Researcher: The target is ribonuclease H, with this sequence: MDKITVYTDGSALSNGRPGSGCGWACKLMYKGQARMKSGGAIGETNNRMEMQAVLEAMKSITDKTIPVEVYSDSNYVVETMNGHFAMKKNRDLWRKLMRERQKFTSIRFIWVKGHDKNQHNNDVDRQAVAESRKILEAQENGQV

The starting minibinder is: MDYENEDSPNYNIDGLSDEIKRMAYEMYLEGRRARGKEELSFEEYLKHFKAFIVEFKEIYEASQ

The predicted pose of the binder on its target:
């Protein structure tokens, strides 16, 4: 069965400190095609950037009936999406994630070891870090 | 503040609908099956993950 494979990652240079450069990225693969999506943010946490990456990936998938597997090195995201961790914090993002998740016929969340040999996980890590550094550089130049 | 103090309300699922409980359990099952891990029964899941189920209900209903 053909499935969409998603890798996600987030980066926060100072983990939620005001003005911190942050980034998120996701890589979606289906039937031999791949696309990358990414973006930046200011003053967010690593956990919130990981959540944002998942949200953007889900929103970008038009055909919600295709089985989806989401790979993340975030224990926080994976364990919460798998019914273990209570949604006590970041409830604004959890509402958005649950709203998107319910549209899918089949979506699974799978933990992967970060900073290992997985090329796709490394790709999203590099892109998320790149987005956070773009924000930092813009801040140092007075542009944000 | 922190999760160890349990300053939140009691986690009681007796009044929650079967639909909510089953949705939470299906999220759990999808995760276990994706990794080939042993699965708790529905009843055992409900005993051990009441905090998730209560918070999931509130989040799910607010997401509608």
């Amino acid at each position: 069965m053909d499935k969409i494979t998603v890798y996600t990652d987030g980066s926060a240079l100072s983990n939620g400190r005001p003005g911190s450069g942050c980034g998120w990225a996701c890589k979606l693969m289906y039937k031999g095609q791949a696309r990358m999506k990414s973006g930046g943010a200011i003053g967010e946490t690593n956990n919130r950037m990981e959540m944002q990456a998942v949200l953007e990936a889900m929103k970008s998938i038009t055909d919600k009936t295709i089985p989806v597997e989401v790979y993340s090195d975030s224990n926080y995201v994976v364990e919460t999406m798998n019914g273990h961790f209570a949604m006590k914090k970041n409830r604004d993002l959890w509402r958005k994630l649950m709203r998107e998740r319910q549209k899918f016929t089949s979506i699974r969340f799978i933990w992967v070891k970060g900073h290992d040999k997985n090329q796709h996980n490394n790709d999203v890590d590099r892109q998320a870090v790149a987005e956070s550094r773009k924000i930092l550089e813009a801040q140092e130049n007075g542009q944000v | 503040m922190d999760y160890e103090n349990e300053d939140s309300p009691n986690y009681n699922i007796d009044g929650l609908s079967d639909e909510i409980k089953r949705m939470a359990y299906e999220m759990y099952l999808e995760g276990r099956r994706a990794r080939g891990k042993e699965e708790l029964s529905f009843e055992e899941y409900l005993k051990h993950f009441k905090a998730f189920i209560v918070e999931f209900k509130e989040i799910y209903e607010a997401s509608q």

Modeller: All structures and effects on binding here are computed predictions, presumably reasonable guesses but not measurements.

Researcher: Binder E30, in the first helix, only grazes target I107 and R108. Would E30F make a stronger or a weaker candidate?

Modeller: Much weaker, the prediction suggests, and the starting design remains the incumbent, the best so far. The variant has no reliable placement on the target. A bulky ring may fit poorly beside target R108, where an acid is a more natural neighbour.

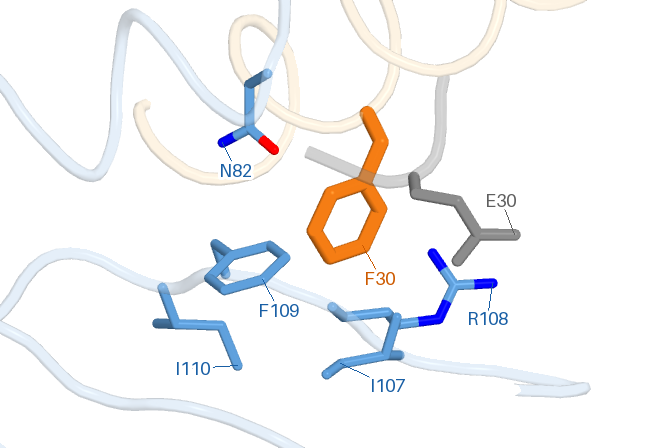
E30F near target I107 and R108, with the old side chain in gray, the new one in orange and target residues in blue. Throughout, dashed lines are the polar contacts of just the one model drawn; the text follows the consensus of the predictions, so the two can differ.

Researcher: In the binder's second helix, F52 rests on target G83 and M87, while E55 lies against M87 and forms a salt bridge with target R91. How would you classify F52T together with E55Q?

Modeller: As sharply reducing predicted affinity, so neither is kept. No convincing complex emerges. Losing the ring, the charge or both could be responsible.

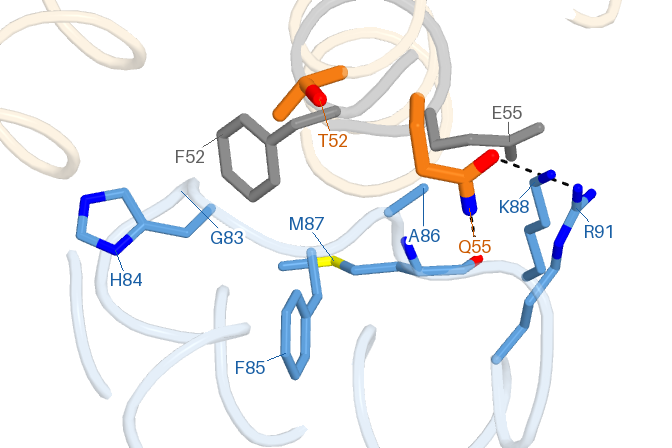
F52T and E55Q with target G83, M87 and R91.

Researcher: How would E30M with F52D change the interaction, given binder E30's marginal contact with target I107 and R108, and binder F52's seat on target G83 and M87?

Modeller: It is expected to weaken greatly, and the incumbent stands. The binding arrangement becomes uncertain. Aspartate would put a charge where a nonpolar ring lay, which seems costly, but its effect cannot be separated from the methionine's.

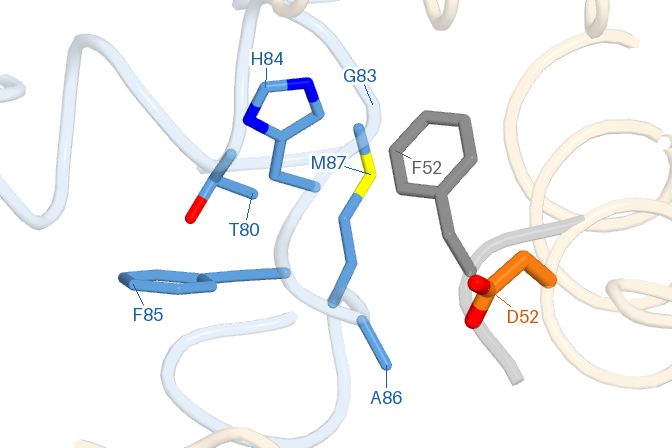
F52D with target G83, F85 and M87.

Researcher: Binder G31, in the first helix, just brushes target N82. What is the binding consequence of G31H, in brief?

Modeller: A steep predicted decline, so glycine stays. The design cannot be placed with confidence. Glycine has no side chain and probably lets this helix approach the target more closely than a histidine ring allows.

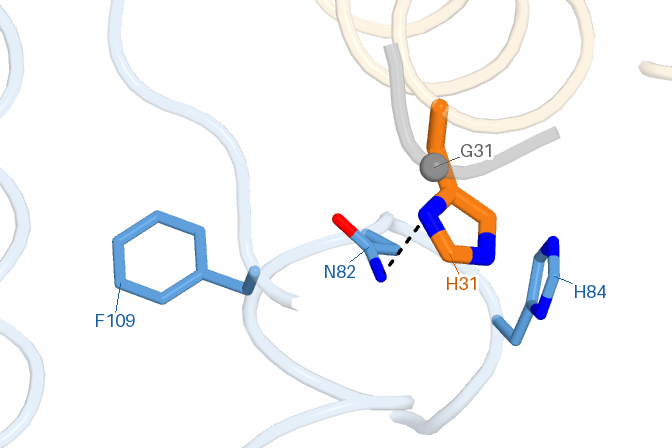
G31H beside target N82, H84 and F109.

Researcher: Binder E4 sits in a loop and has no lasting contact with the target. Does E4P reduce affinity?

Modeller: Yes, predicted affinity falls a long way, and the replacement is dropped. There is no dependable bound structure, and contacts don't explain the loss. Proline restricts the backbone, so it might disturb the binder's own loop.

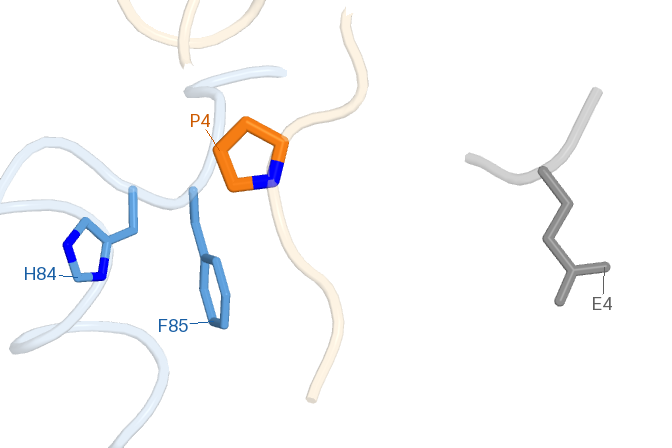
E4P, laid onto the earlier design's pose, with target H84 and F85.

Researcher: Binder Y28, in the first helix, leans on target H84. Hypothetically, would Y28H make binding worse or better?

Modeller: Far worse in this design, by prediction, so the starting sequence is still the incumbent. No clear binding position is found. The smaller, more polar ring may fail to reproduce tyrosine's packing in this setting.

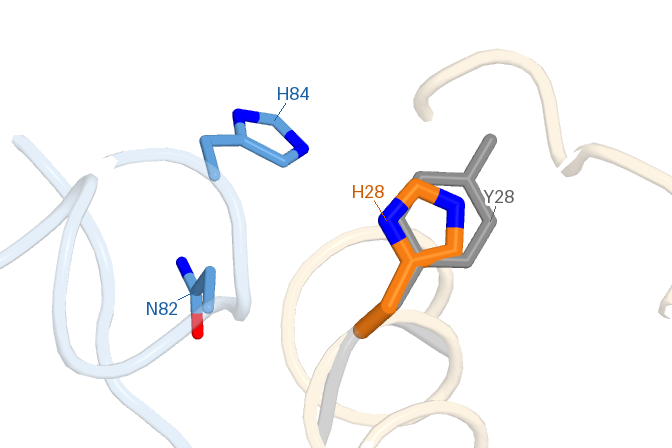
Y28H, superimposed on the earlier design's pose, with target N82 and H84.

Researcher: Binder Y60, late in the second helix, scarcely reaches target Q102. Would Y60F be a stronger or a weaker candidate?

Modeller: Much stronger, it seems from the prediction, and it becomes the incumbent. F60 has the same faint contact with target Q102, so contacts don't account for the gain. Removing the hydroxyl might help the helix settle, but that is conjecture.

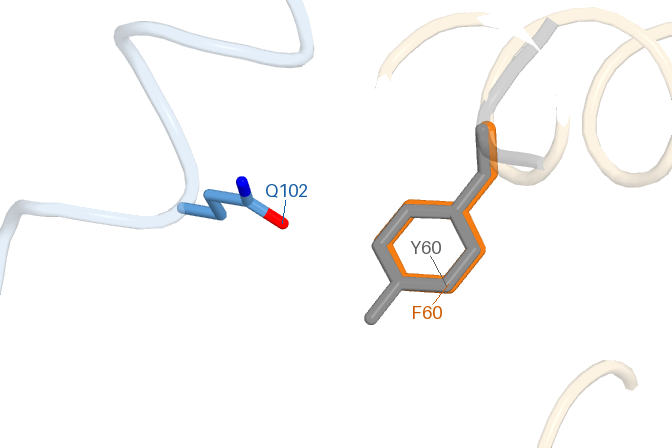
Y60F beside target Q102.

Researcher: With F60 in place, binder E55 lies against target A86 and M87 and pairs with R91. Is E55M affinity-enhancing, affinity-reducing or neutral?

Modeller: Strongly affinity-reducing, as modelled, and it is discarded. Without a trustworthy complex, the cause is unclear. Methionine gives up the salt bridge, and this flexible, nonpolar chain may offer no suitable packing in return.

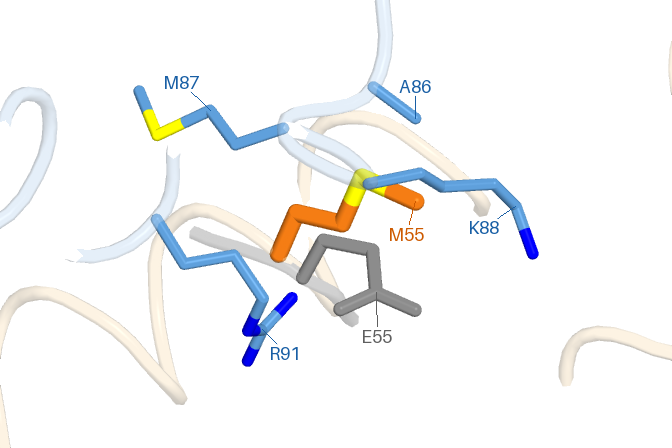
E55M, laid onto the earlier design's pose, with target A86, M87, K88 and R91.

Researcher: Starting from that same glutamate, against target A86, M87 and R91, how would E55D change the interaction?

Modeller: It is predicted to strengthen it, and D55 joins F60 in the incumbent. Aspartate keeps the packing on target M87 and the salt bridge to R91. It adds a hydrogen bond to the M87 backbone, plus packing and a salt bridge with target K88. The shorter side chain apparently holds its carboxylate at a better distance from this loop.

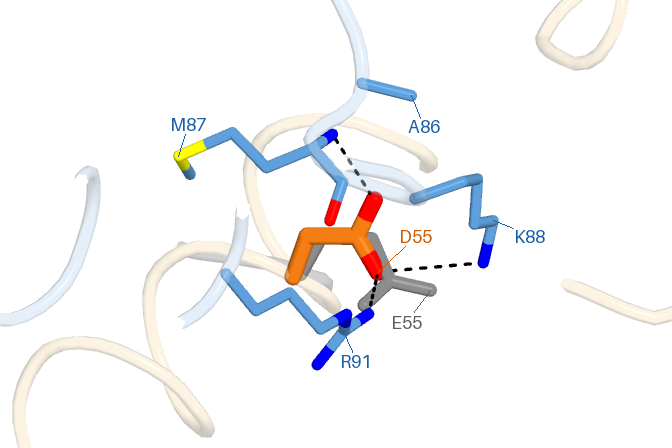
E55D with target A86, M87, K88 and R91.

Researcher: Binder E4 still has no steady partner on the target. What does E4K do to binding?

Modeller: Essentially nothing is predicted to change, so E4 stays. Lysine finds no steady partner either. Elsewhere, binder S63 gains a backbone hydrogen bond to target R99 and loses its packing on R95. Since reversing the charge is tolerated, proline's earlier effect more plausibly came from backbone shape.

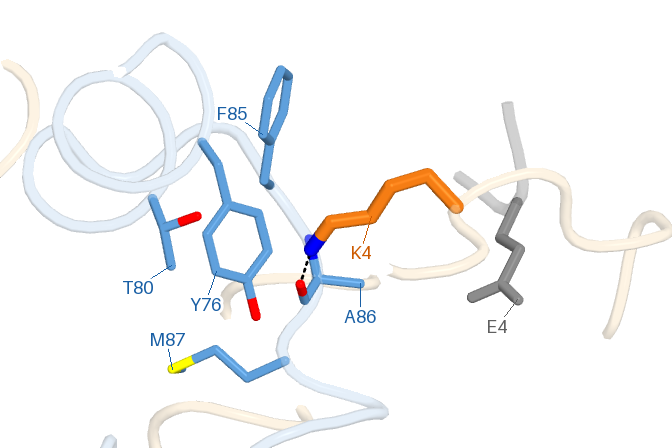
E4K, with the old binder laid onto the new pose, and target Y76, T80 and F85.

Researcher: Binder F52 now nestles against target G83, F85 and M87. Does F52A reduce affinity?

Modeller: Yes, computed affinity drops heavily, and F52 is retained. Alanine only skims the target loop from G83 to A86. Binder M27 loses its packing on target M98, and binder D55 lets go of target K88 while picking up A86. This single replacement suggests that the ring fills space and steadies nearby contacts, which also fits the designs containing threonine or aspartate here.

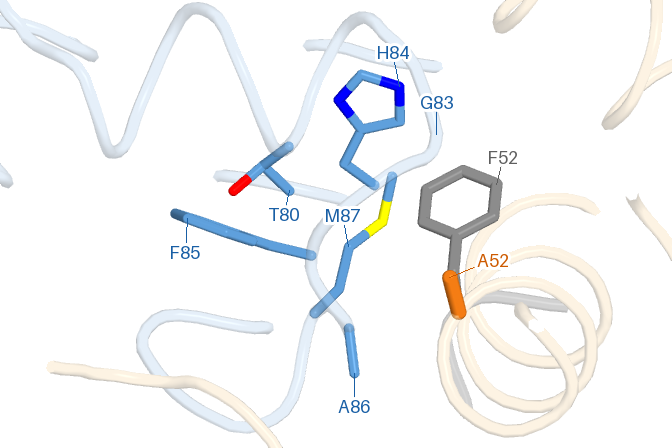
F52A with target T80 and the loop from G83 to M87.

Researcher: In the binder's first helix, Y28 rests on target H84, and R35 hardly meets target E79. Would Y28H together with R35Q make binding worse or better?

Modeller: Better, according to the prediction, and both enter the incumbent. H28 hydrogen-bonds to target H84, and its backbone bonds to that of target N82. Q35 lies against target I110 and hydrogen-bonds to the W111 backbone. Binder F52 gains packing on target H84, although binder E30 loses a salt bridge to target R108 and binder S63 comes off target R95.

The new hydrogen bonds may anchor the first helix more precisely. Y28H alone fared badly, but that was before F60 and D55 were present, so the difference cannot be assigned to R35Q alone.

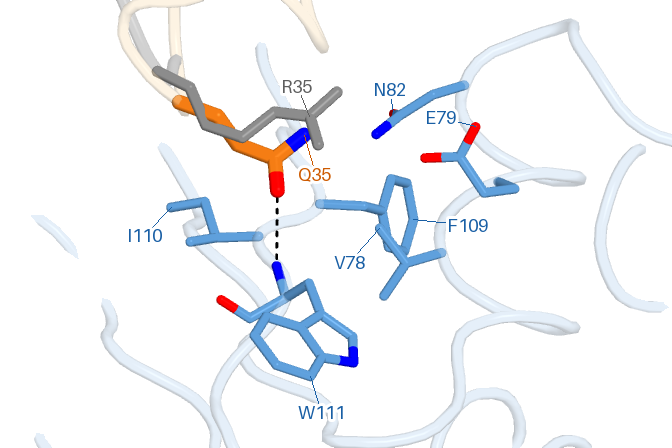
R35Q with target E79, I110 and W111.

Researcher: Given binder H28's hydrogen bonds to target N82 and H84, would H28L be a stronger or a weaker candidate?

Modeller: Far weaker in the prediction, so histidine stays. Leucine still touches target H84, but both bonds disappear. Binder Y45 loses packing on target G83, and binder F52 on target T80 and H84. Binder E30 regains its salt bridge to target R108 and binder R32 bonds to target H84, evidently without compensating. Nonpolar contact alone seems insufficient here, and a ring with a polar group may position the helix better.

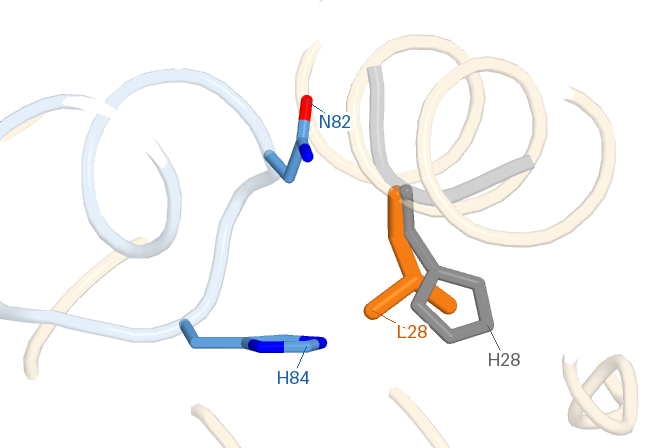
H28L beside target N82 and H84.

Researcher: Binder A51, in the second helix, lightly brushes target A86. How would you classify A51S?

Modeller: Neutral for predicted affinity, and the incumbent keeps alanine. Serine touches target A86 just as lightly, and its hydroxyl appears to find no partner at this edge of the interface.

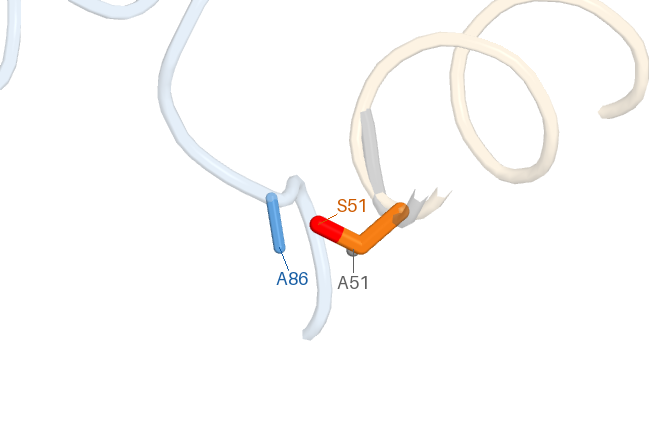
A51S beside target A86.

Researcher: In the incumbent, binder D55 lies against target M87, bonds to its backbone and pairs with target R91. How would D55Y change the interaction?

Modeller: It likely wouldn't, going by the prediction, and D55 is retained. Tyrosine loses the hydrogen bond and salt bridge but packs against target M87 and K88, while binder F52 slips off target T80 and F85. The ring's broad surface may make up for the polar contacts. An acid therefore seems dispensable in this design, and lost charge may not be the whole explanation for methionine's earlier result.

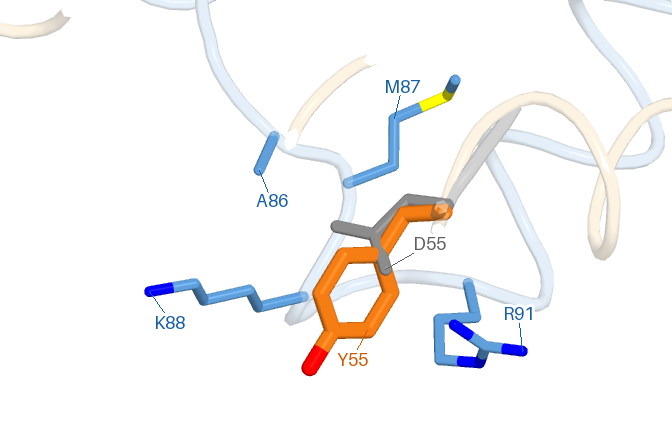
D55Y with target M87, K88 and R91.

Researcher: Binder G31 now sits just within reach of target N82 and F109. What is the consequence of G31L?

Modeller: A large decline in expected binding, leaving the incumbent unchanged. As with histidine, no credible bound arrangement appears. Such different side chains giving the same result points to a shortage of room.

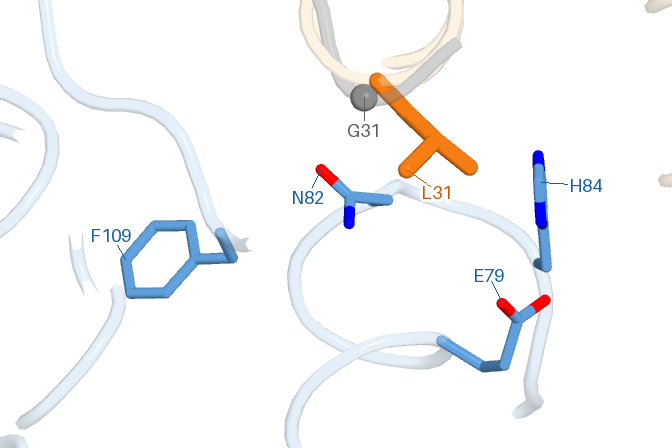
G31L with target E79, N82, H84 and F109.

Researcher: Binder F49, in the second helix, presses against target H84. Does F49Y reduce affinity?

Modeller: No, it leaves predicted affinity about as it is, and F49 stays. Tyrosine keeps the contact with target H84. The shared ring presumably does the work, with the hydroxyl adding little.

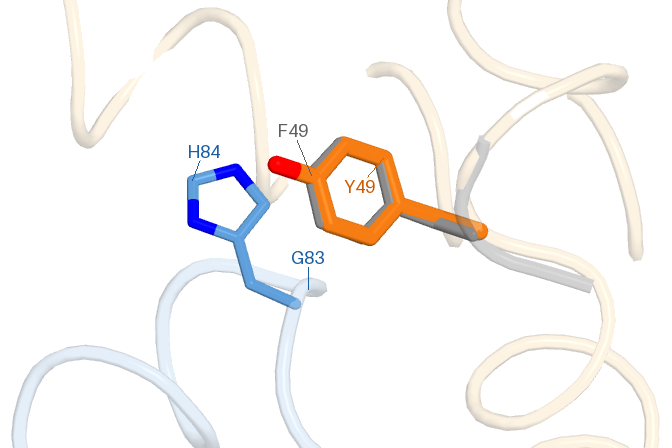
F49Y beside target G83 and H84.

Researcher: Back at binder G31, with its slight contact with target N82 and F109, would G31S make binding worse or better?

Modeller: Worse, as computed, though less severely than with histidine or leucine, and glycine is kept. Serine packs against target N82 and hydrogen-bonds to it, and binder M27 also gains contact with N82. However, binder Q35 loses its bond to the target W111 backbone. Even a small side chain may nudge the helix enough that a local gain costs a contact farther along.

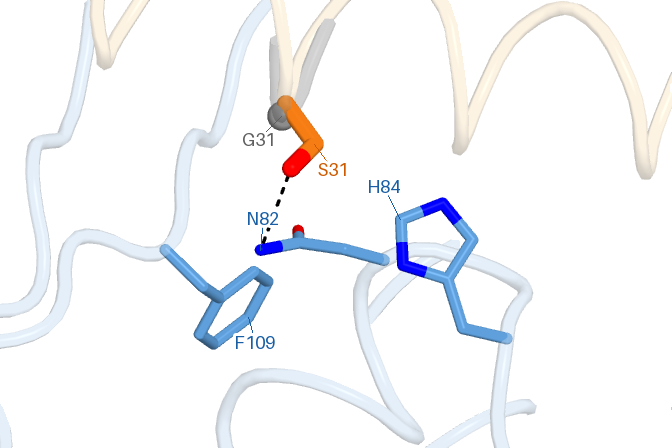
G31S with target N82, H84 and F109.

Researcher: Which design is best overall?

Modeller: The one carrying Y28H, R35Q, E55D and Y60F. It is predicted to bind far better than the starting design, and its interface is modelled with confidence.

Its sequence is: MDYENEDSPNYNIDGLSDEIKRMAYEMHLEGRRAQGKEELSFEEYLKHFKAFIVDFKEIFEASQ

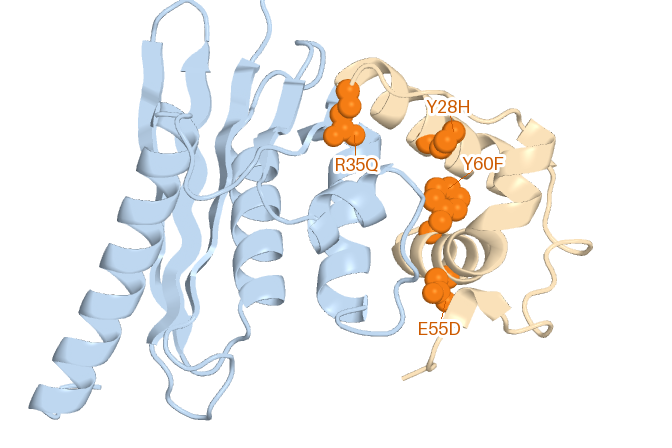
The whole final complex, with the target in pale blue, the binder in pale orange and the side chains that differ from the start as orange spheres.

Researcher: What does this target want from a binder?

Modeller: The predictions favor aromatic packing against the target loop from G83 to M87. Binder position 52 does best with phenylalanine among the residues tried, while 49 accepts phenylalanine or tyrosine. At binder 55, beside target M87, K88 and R91, aspartate is preferred to glutamate, and tyrosine does about as well as aspartate. Phenylalanine is strongly favored over tyrosine at binder 60, for reasons the contacts don't reveal.

In the binder's first helix, they favor glycine at 31, with H28 and Q35 together supplying hydrogen bonds to target N82, H84 and W111. The modelled interface also rests on binder M27, F56 and I59 around target M98, binder Y11 on target K88, binder Y45 on target G83 and binder E58 paired with target R91, though no replacement tests these.

The predictions argue against adding a side chain at binder 31, removing the ring at 52, or placing leucine at 28, phenylalanine at 30, methionine at 55 or proline at 4.